A walk through designed variants of a minibinder against a GPP34-family protein

The target is Golgi phosphoprotein 3 GPP34 from Actinoplanes, and the chain shown may be one domain of it: MALPATQGTGPATELSASDRTDLLHRMLVLRHLAVLSRAPGRGAEAVVAGIGAALSPSDHLHVIGSSPTGEERSQSTAGITVRLAHFGGNGGPDRICALFAHRSSDRIQRQVTVDGWDVEAVFAASARAARAVRTWDAAHLLTLRTGGARGRHDPIAVLADRMRLAHQLDDDTFACFELDARRVATRLSRDRGLDGRLATLATVASALAPRFTPAPDPAARQYRRG
The binder is an 87-residue helical minibinder, and the walk starts from this version: MVNFTEEEQELLLDHIHAPAFQQLINISDGKFSDSEQKEIIEKIVEEYKKNPKEFVKKQLEEYDYDEENREILEKVLEKIEKEEEEK

The predicted pose of the binder on its target:
Amino acid sequence: MALPATQGTGPATELSASDRTDLLHRMLVLRHLAVLSRAPGRGAEAVVAGIGAALSPSDHLHVIGSSPTGEERSQSTAGITVRLAHFGGNGGPDRICALFAHRSSDRIQRQVTVDGWDVEAVFAASARAARAVRTWDAAHLLTLRTGGARGRHDPIAVLADRMRLAHQLDDDTFACFELDARRVATRLSRDRGLDGRLATLATVASALAPRFTPAPDPAARQYRRG
Amino acid sequence: MVNFTEEEQELLLDHIHAPAFQQLINISDGKFSDSEQKEIIEKIVEEYKKNPKEFVKKQLEEYDYDEENREILEKVLEKIEKEEEEK
Repeated sequence: MALPATQGTGPATELSASDRTDLLHRMLVLRHLAVLSRAPGRGAEAVVAGIGAALSPSDHLHVIGSSPTGEERSQSTAGITVRLAHFGGNGGPDRICALFAHRSSDRIQRQVTVDGWDVEAVFAASARAARAVRTWDAAHLLTLRTGGARGRHDPIAVLADRMRLAHQLDDDTFACFELDARRVATRLSRDRGLDGRLATLATVASALAPRFTPAPDPAARQYRRG
Repeated sequence: MVNFTEEEQELLLDHIHAPAFQQLINISDGKFSDSEQKEIIEKIVEEYKKNPKEFVKKQLEEYDYDEENREILEKVLEKIEKEEEEK
């Protein structure tokens, strides 16, 4: 995937409408997969879609502690591994930390804090971290804010509302994206080999979902049959 | 006693995660339990509470932060130092 021209830009730099559409669609697919698998919870879509969009096919993503993997121990060092861990409940607010590195033993050289409900911010920070790891072979940590105190409760709504304000999305187009995402999720639920990366992202999202506690979202009801 | 804004407190607490993550990875090779991470977080929070000024100085020396986070940590350090002057 070609990186957007975001190097040297400030935190307010917006992605293109095409990039936003791709991120929105990824989050919609992840949400429909969770519904089809009857996985409880929501909120992880921005973290998982944003990171996933920044990774190349040779890169890997997994949750530490919930999914110990021989994959991590047996991997070549050709790609980046992003290792996710939840931190919370110890006098600090809930966070997901994402370590971008070739090896788990690499020294963390940079830390960036990102809003975990904002898929654009997650993608931009992830793309920058991945580029830095590939270029300078140094570990980068993203601290993703995931606590409910921010008043944001649905990462899909966050991006969709932003796109509507920018005149990049209307209700008819959103409905088309939802239908297509539902179709994609249904196909993947029947054939997990159809898109191995997206199936992996769905597994990671399910592992993270209990760590997100958004307020009940009226949009969740519209993903049920009926 | 130093009075931090909510934003300053959140950023300061965010910065315990890099050393905590590094310790957990080094000890467990990426396989740690929720209780292990809570224990390490508690130790680092205790270190911060014991001497916040030195903790912040150490973080600024040991890690490369983006400009926004560095500015906030520097403001936190200034607040601590100003409160010490008032005493």

The site on the target is a patch of strands with loops along its edge. Its middle is greasy, built from I64, A85, F87, C97, L99 and L141. Around that lie basic residues, R83, R95, R110 and R145, and a polar loop running from S104 to Q109. The binder lays its first helix across this patch. F21 sits in the greasy middle, D14 pairs with R95 and R145, and Q22 reaches the loop at I108. The second helix and the loop around D64 cover the edges.

Every structure and every effect on binding described here comes from a prediction model; none has been measured in a laboratory. Each candidate carries one or two swaps and is compared with the parent, the best design so far.

The first candidate carries E10D and D34E, and is likely neither a tighter nor a looser binder than the parent, which stays. E10, on helix 1, lies lightly against the target's R95 and R145; D10 touches P93 and R95 instead. D34, at the start of helix 2, loses its salt bridge with R211 on becoming E. Both swaps keep the negative charge, which may be why little changes.

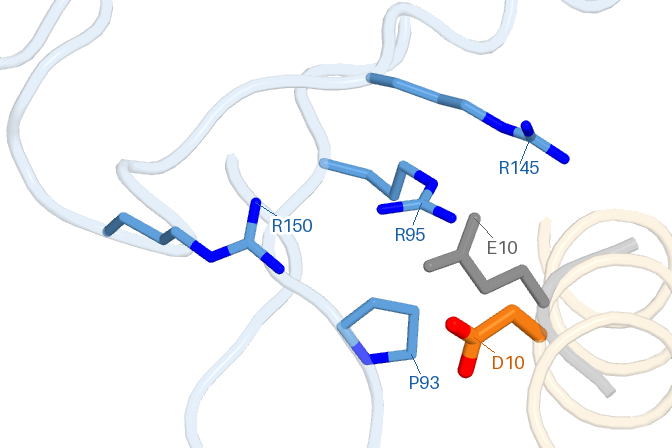
E10D near target residues P93, R95, R145 and R150, with the old side chain gray, the new one orange and the target blue. Dashes in these pictures mark polar contacts in a single prediction; only those that persist from model to model count as bonds in the text.

Next come Q22Y and D34N, together likely detrimental to binding the target, so the parent stays. In the parent, Q22's side chain hydrogen-bonds to the backbone of I108 and rests against that residue. The candidate's pose is too uncertain to show what replaces this. Y is much bulkier than Q and may crowd the loop, while D34N removes a charge; the pair cannot be separated.

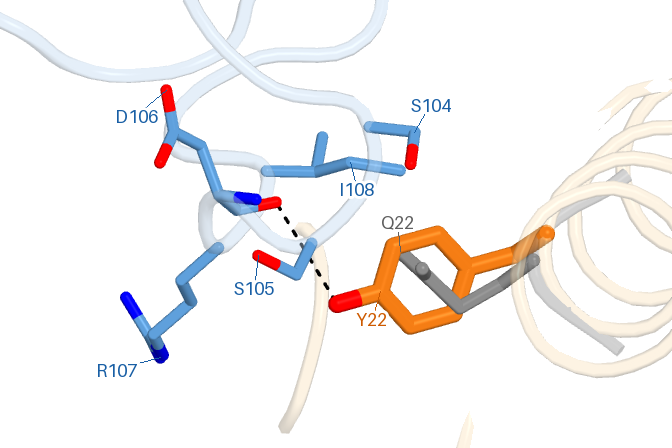
Q22Y beside the target loop residues S104 to I108.

L13G and A18N follow, and the predicted consequence for complex formation is a loss; neither swap is kept. L13 lightly touches the target's G91, G92 and P93, and A18 packs against Q111. No reliable contacts can be read for the candidate. G tends to loosen a helix, and N is larger and more polar than A, so either swap could plausibly hurt.

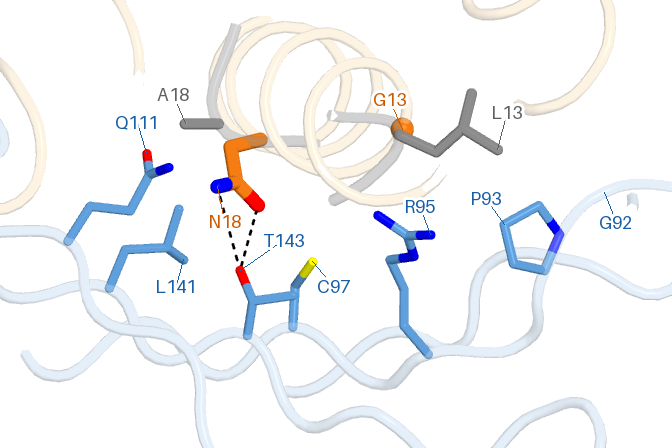
L13G and A18N on helix 1, with target residues G92, P93, R95, C97, Q111, L141 and T143.

With Q22I and D64E, the predicted affinity does not move, and the parent is unchanged. I22 gives up the hydrogen bond at I108 and packs on C97 and L141. E64 loses D64's backbone pairing with Q109 and its salt bridge with R110. The whole pose shifts: I25 trades S104 for I64, H17 leaves C97 and F32 leaves A85. New greasy contact may be offsetting lost polar contact.

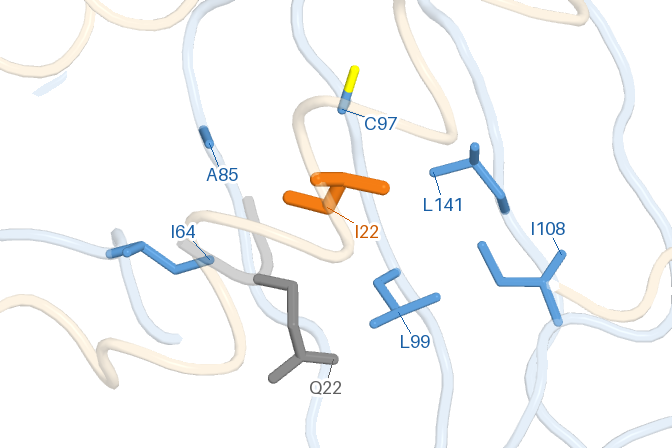
Q22I near target residues I64, A85, C97, L99, I108 and L141, with the old binder laid onto the new pose.

The next candidate has G30W and K38E, and binding is presumably reduced, so both are dropped. G30 sits in the loop after helix 1, just brushing I64 and G65, and K38 on helix 2 packs on N90. The model gives no dependable placement for the new side chains. W is far larger than G and may not fit so close to the target, but K38E also reverses a charge, and either could be responsible.

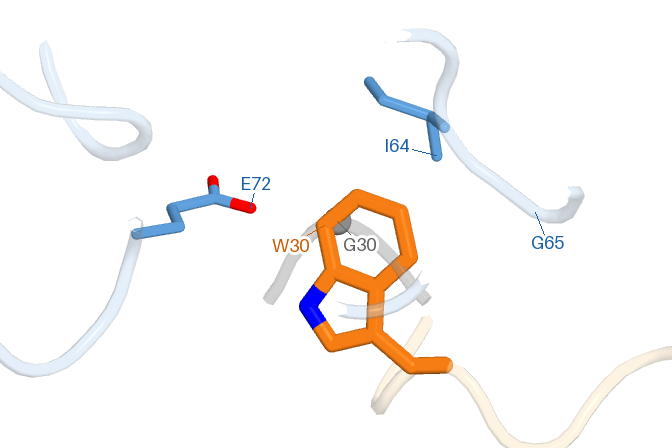
G30W near target residues I64, G65 and E72, with the variant laid onto the earlier design's pose.

Q37V is tried alone, and this variant is predicted to bind the target less tightly than the parent, which stays. Q37, on helix 2, uses its side chain to hydrogen-bond to the backbone of H86. The candidate's own contacts are unclear, but V has no side-chain group that can make such a bond, which probably explains the loss.

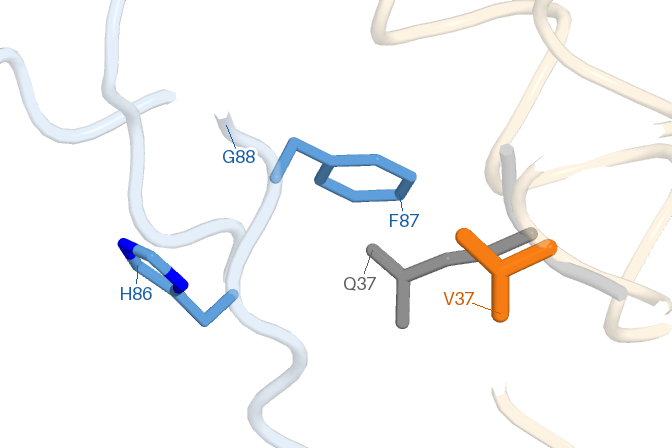
Q37V beside target residues H86, F87 and G88.

A20N, also alone, likely makes a looser binder than the parent, and it is not carried forward. A20 lies on helix 1 with only slight contact to F87. The modelled pose is not firm enough to show where N20 goes. A larger, polar side chain next to an aromatic ring is a plausible problem.

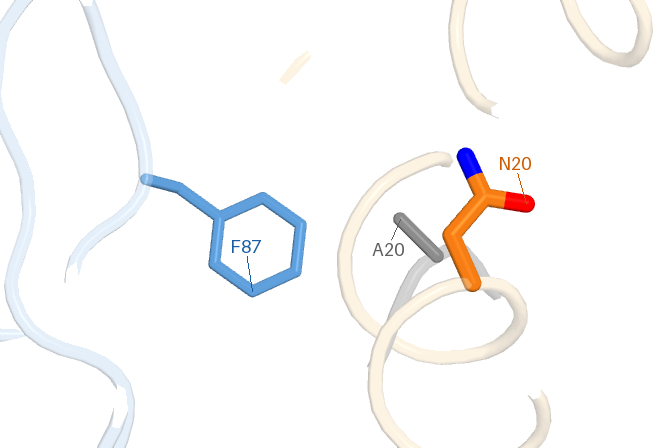
A20N next to target residue F87.

Q37H returns to helix 2 and is likely detrimental to binding as well, so Q37 remains. H can hydrogen-bond, unlike V, yet the prediction still falls. The H37 contacts cannot be trusted, but the two results together suggest that this spot favors the particular length and shape of Q, not just any polar group.

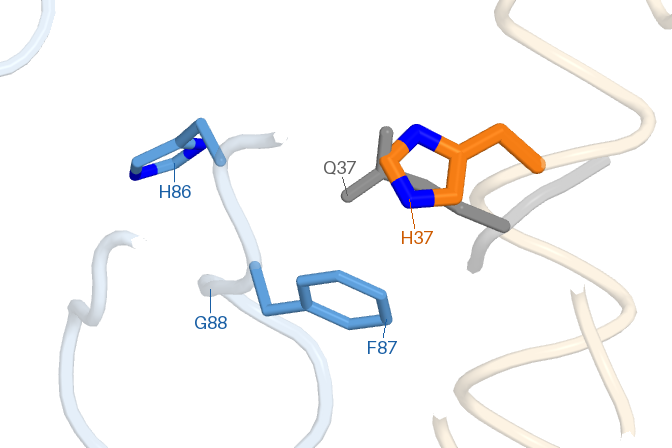
Q37H beside target residues H86, F87 and G88, with the variant laid onto the earlier design's pose.

F21W and D64E come together, and the predicted consequence for complex formation is a gain. Both are carried forward, giving a new parent. W21 keeps F21's contacts with I64, A85, F87, C97, L99 and L141 and adds R83, L84 and I108. E64 pairs through its backbone with Q109 and Q111, and also packs on R110. Nearby, Y63 and Q59 gain contact with Q111, while D14 loses its backbone hydrogen bond there. The larger aromatic ring may help by covering more of the greasy patch, but the two swaps share the credit.

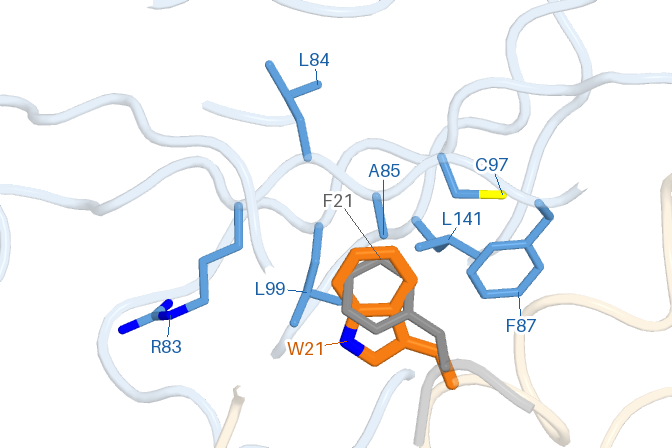
F21W over target residues R83, L84, A85, F87, C97, L99 and L141.

Under D14S and E62N, the predicted affinity moves sharply downward, and the parent with W21 and E64 stays. D14 forms salt bridges with R95 and R145 and packs on T113; E62, on helix 3, has only passing contact with R107 and Q109. The candidate's pose is unreliable. S carries no charge to answer two arginines, a likely cause, though E62N also removes a negative charge.

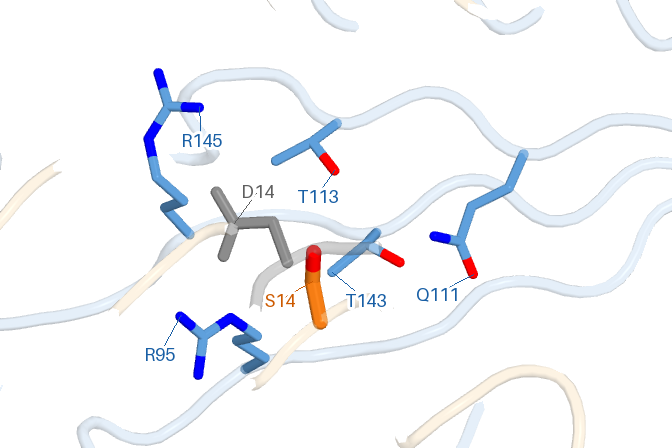
D14S among target residues R95, Q111, T113, T143 and R145.

With H17Y applied on its own, binding is presumably much enhanced, and Y17 joins the parent. Y17 still packs on F87, R95 and C97, though H17's contact with T143 goes. Elsewhere, I25 moves from S104 to I108, and Q37 and Q59 lose their hydrogen bonds to H86 and Q111. The contact changes don't account for so large a gain; a bigger aromatic ring against F87 and R95 is one possible reason.

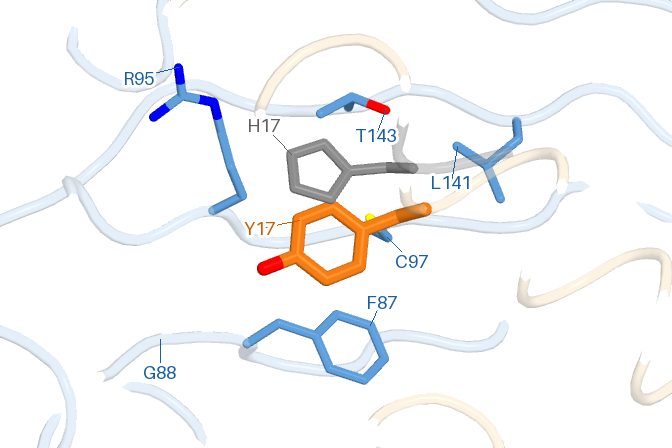
H17Y near target residues F87, G88, R95, C97, L141 and T143.

The variant with D14W and D34K is predicted to bind the target far less tightly than the parent, so neither swap is kept. D14 holds its salt bridges with R95 and R145. D34 now meets H62 and I64 and forms a salt bridge with R83. No trustworthy contacts are available for W14 or K34. Both swaps remove a negative charge facing arginine, and K34 puts a positive one in its place, so repulsion is a reasonable suspicion.

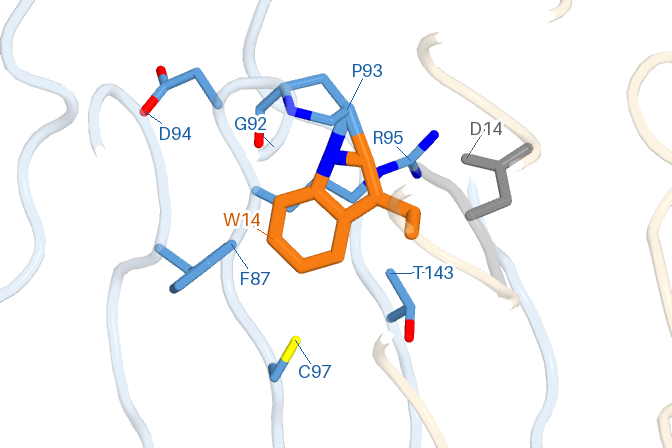
D14W among target residues F87, G92, P93, D94, R95, C97 and T143.

Y17F and A18G together likely make a much looser binder than the parent, which is retained. Y17 packs on F87, R95 and C97, and A18 on Q111. The candidate's interface cannot be read with confidence. F differs from Y only by lacking the hydroxyl, for which the parent shows no hydrogen bond to the target, while G may loosen the helix. Which swap matters more is open.

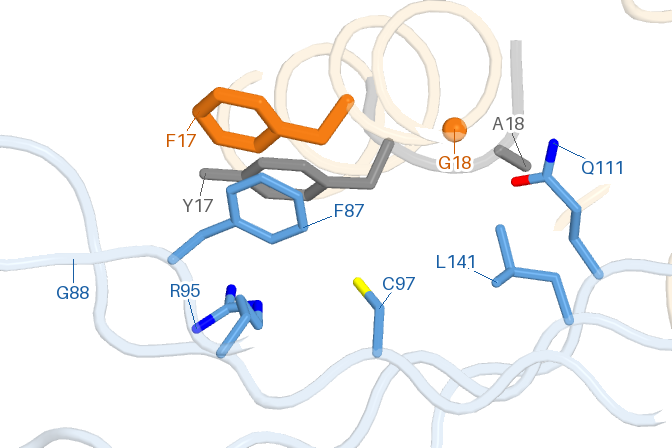
Y17F and A18G near target residues F87, G88, R95, C97, Q111 and L141.

E10R and N69R are likely strongly detrimental to binding the target, and the parent stands. E10 now has a salt bridge with R95 and a hydrogen bond to it from its own backbone; N69, on helix 4, has no steady target contact. The variant's pose is uncertain, but R10 would place positive charge by R95, where the two should repel. N69R adds another positive charge, so the blame may be shared.

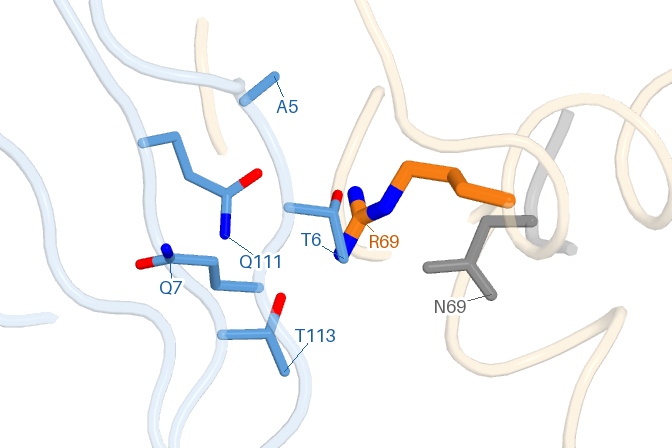
N69R near target residues A5, T6, Q7, Q111 and T113, with the variant laid onto the earlier design's pose.

I25L is a single swap, and its predicted consequence for complex formation is a large loss; I25 stays. I25 packs on S105 and I108, whereas L25 packs on L99 and the pose shifts. Q22 gains a hydrogen bond to the backbone of D106, but D14 leaves T113 and W21 leaves I64. I and L are equally greasy and equal in size, so the difference probably lies in where the side chain branches.

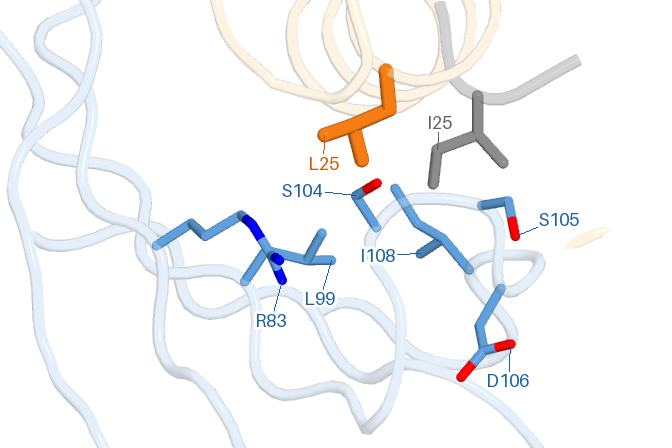
I25L near target residues R83, L99, S104, S105, D106 and I108.

With W21F and D34R, the predicted affinity drops a long way, and the parent keeps W21 and D34. F21 covers most of the same greasy patch but loses R83 and I108. R34 has no steady contact, so the salt bridge with R83 and the contacts with H62 and I64 disappear. The pose shifts, and Y17 leaves C97. Positive charge near R83 is a likely part of the trouble, though this pair alone cannot show how much W21F adds.

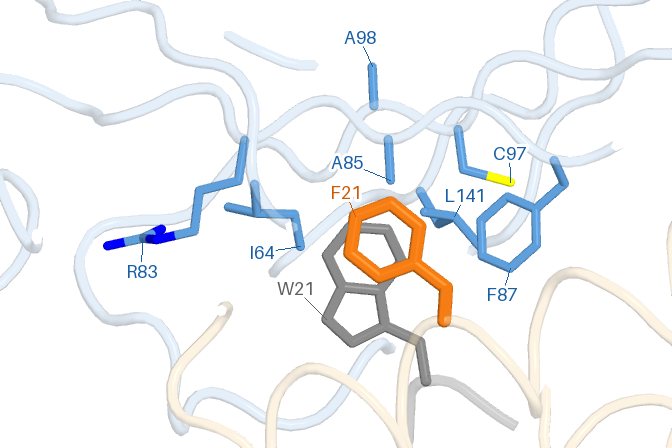
W21F over target residues I64, R83, A85, F87, C97, A98 and L141.

K38H and D66N come next, and binding is presumably maintained at about the parent's level, so the parent is unchanged. K38 hydrogen-bonds to the backbone of H86 and packs on F87. H38 keeps both and adds I64 and G65. D66, in the loop before helix 4, moves from faint contact with T6 and G8 to equally faint contact with Q109, R110 and Q111 as N66. Retaining the H86 bond may explain the steady result.

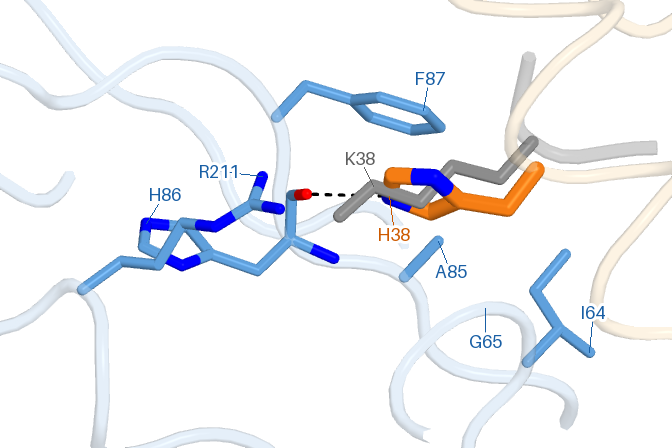
K38H near target residues I64, G65, A85, H86, F87 and R211.

H15Q and W21F are combined here, and this variant is predicted to bind the target more tightly than the parent. Both are carried forward. Q15 keeps the hydrogen bond to Q111 but gives up packing on T6. F21 holds the greasy patch and R83, losing only I108. The pose shifts: E10 gains a salt bridge with R145, and Q22 reaches the D106 backbone and I108, while I25 leaves S105 and I108. The added polar contacts may outweigh the lost ones. W21F did badly beside D34R, so its effect seems to depend on its partner swap.

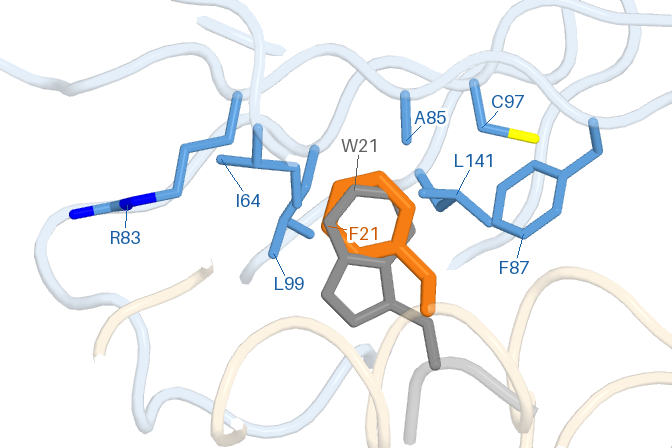
W21F over target residues I64, R83, A85, F87, C97, L99 and L141.

This parent is the best design of the walk, predicted to bind far more tightly than the starting version. It differs from the start by H15Q, H17Y and D64E, since position 21 has returned to F: MVNFTEEEQELLLDQIYAPAFQQLINISDGKFSDSEQKEIIEKIVEEYKKNPKEFVKKQLEEYEYDEENREILEKVLEKIEKEEEEK

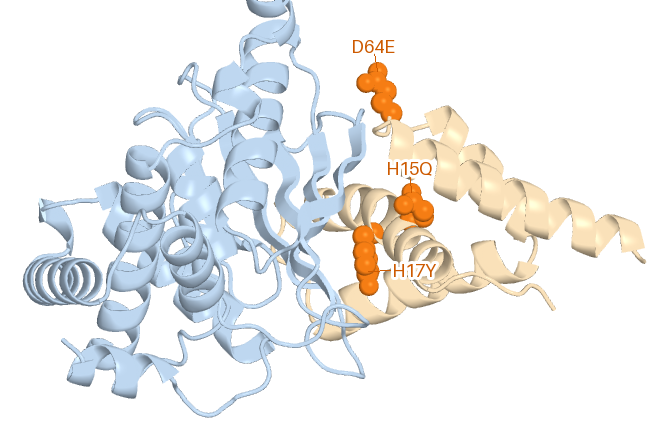
The whole complex, with the target pale blue, the binder pale orange, and the side chains that differ from the start, at positions 15, 17 and 64, as orange spheres.

What does this target want from a binder? The predictions favor a first helix that is greasy in the middle and acidic toward the arginines. Position 21 needs a large aromatic over I64, F87, C97 and L141; F and W both serve, depending on the rest of the design. Position 17 favors Y over H, while F did poorly only in company with A18G. Position 25 favors I, and even L is predicted to cost a great deal.

Negative charge suits positions 10 and 14, facing R95 and R145. D is tolerated at 10, whereas the candidates with R there, or with S or W at 14, all fell far, each with a second swap. Position 34 also looks best acidic: E was tolerated, and both candidates with a positive residue there did much worse.

On helix 2, position 37 favors Q, since V and H each lost on their own. Position 38 seems to accept K or H. Position 20 favors small A over N, and 18 probably wants A too, though its swaps were never tested alone. Position 22 works with Q and perhaps I, but the candidate with Y lost. Position 64 takes D or E beside Q109 and R110.

In short, the predictions favor avoiding positive charge near the target's arginines, bulk where the helix or loop sits close, and any change to I25 or Q37 that assumes a similar side chain will do.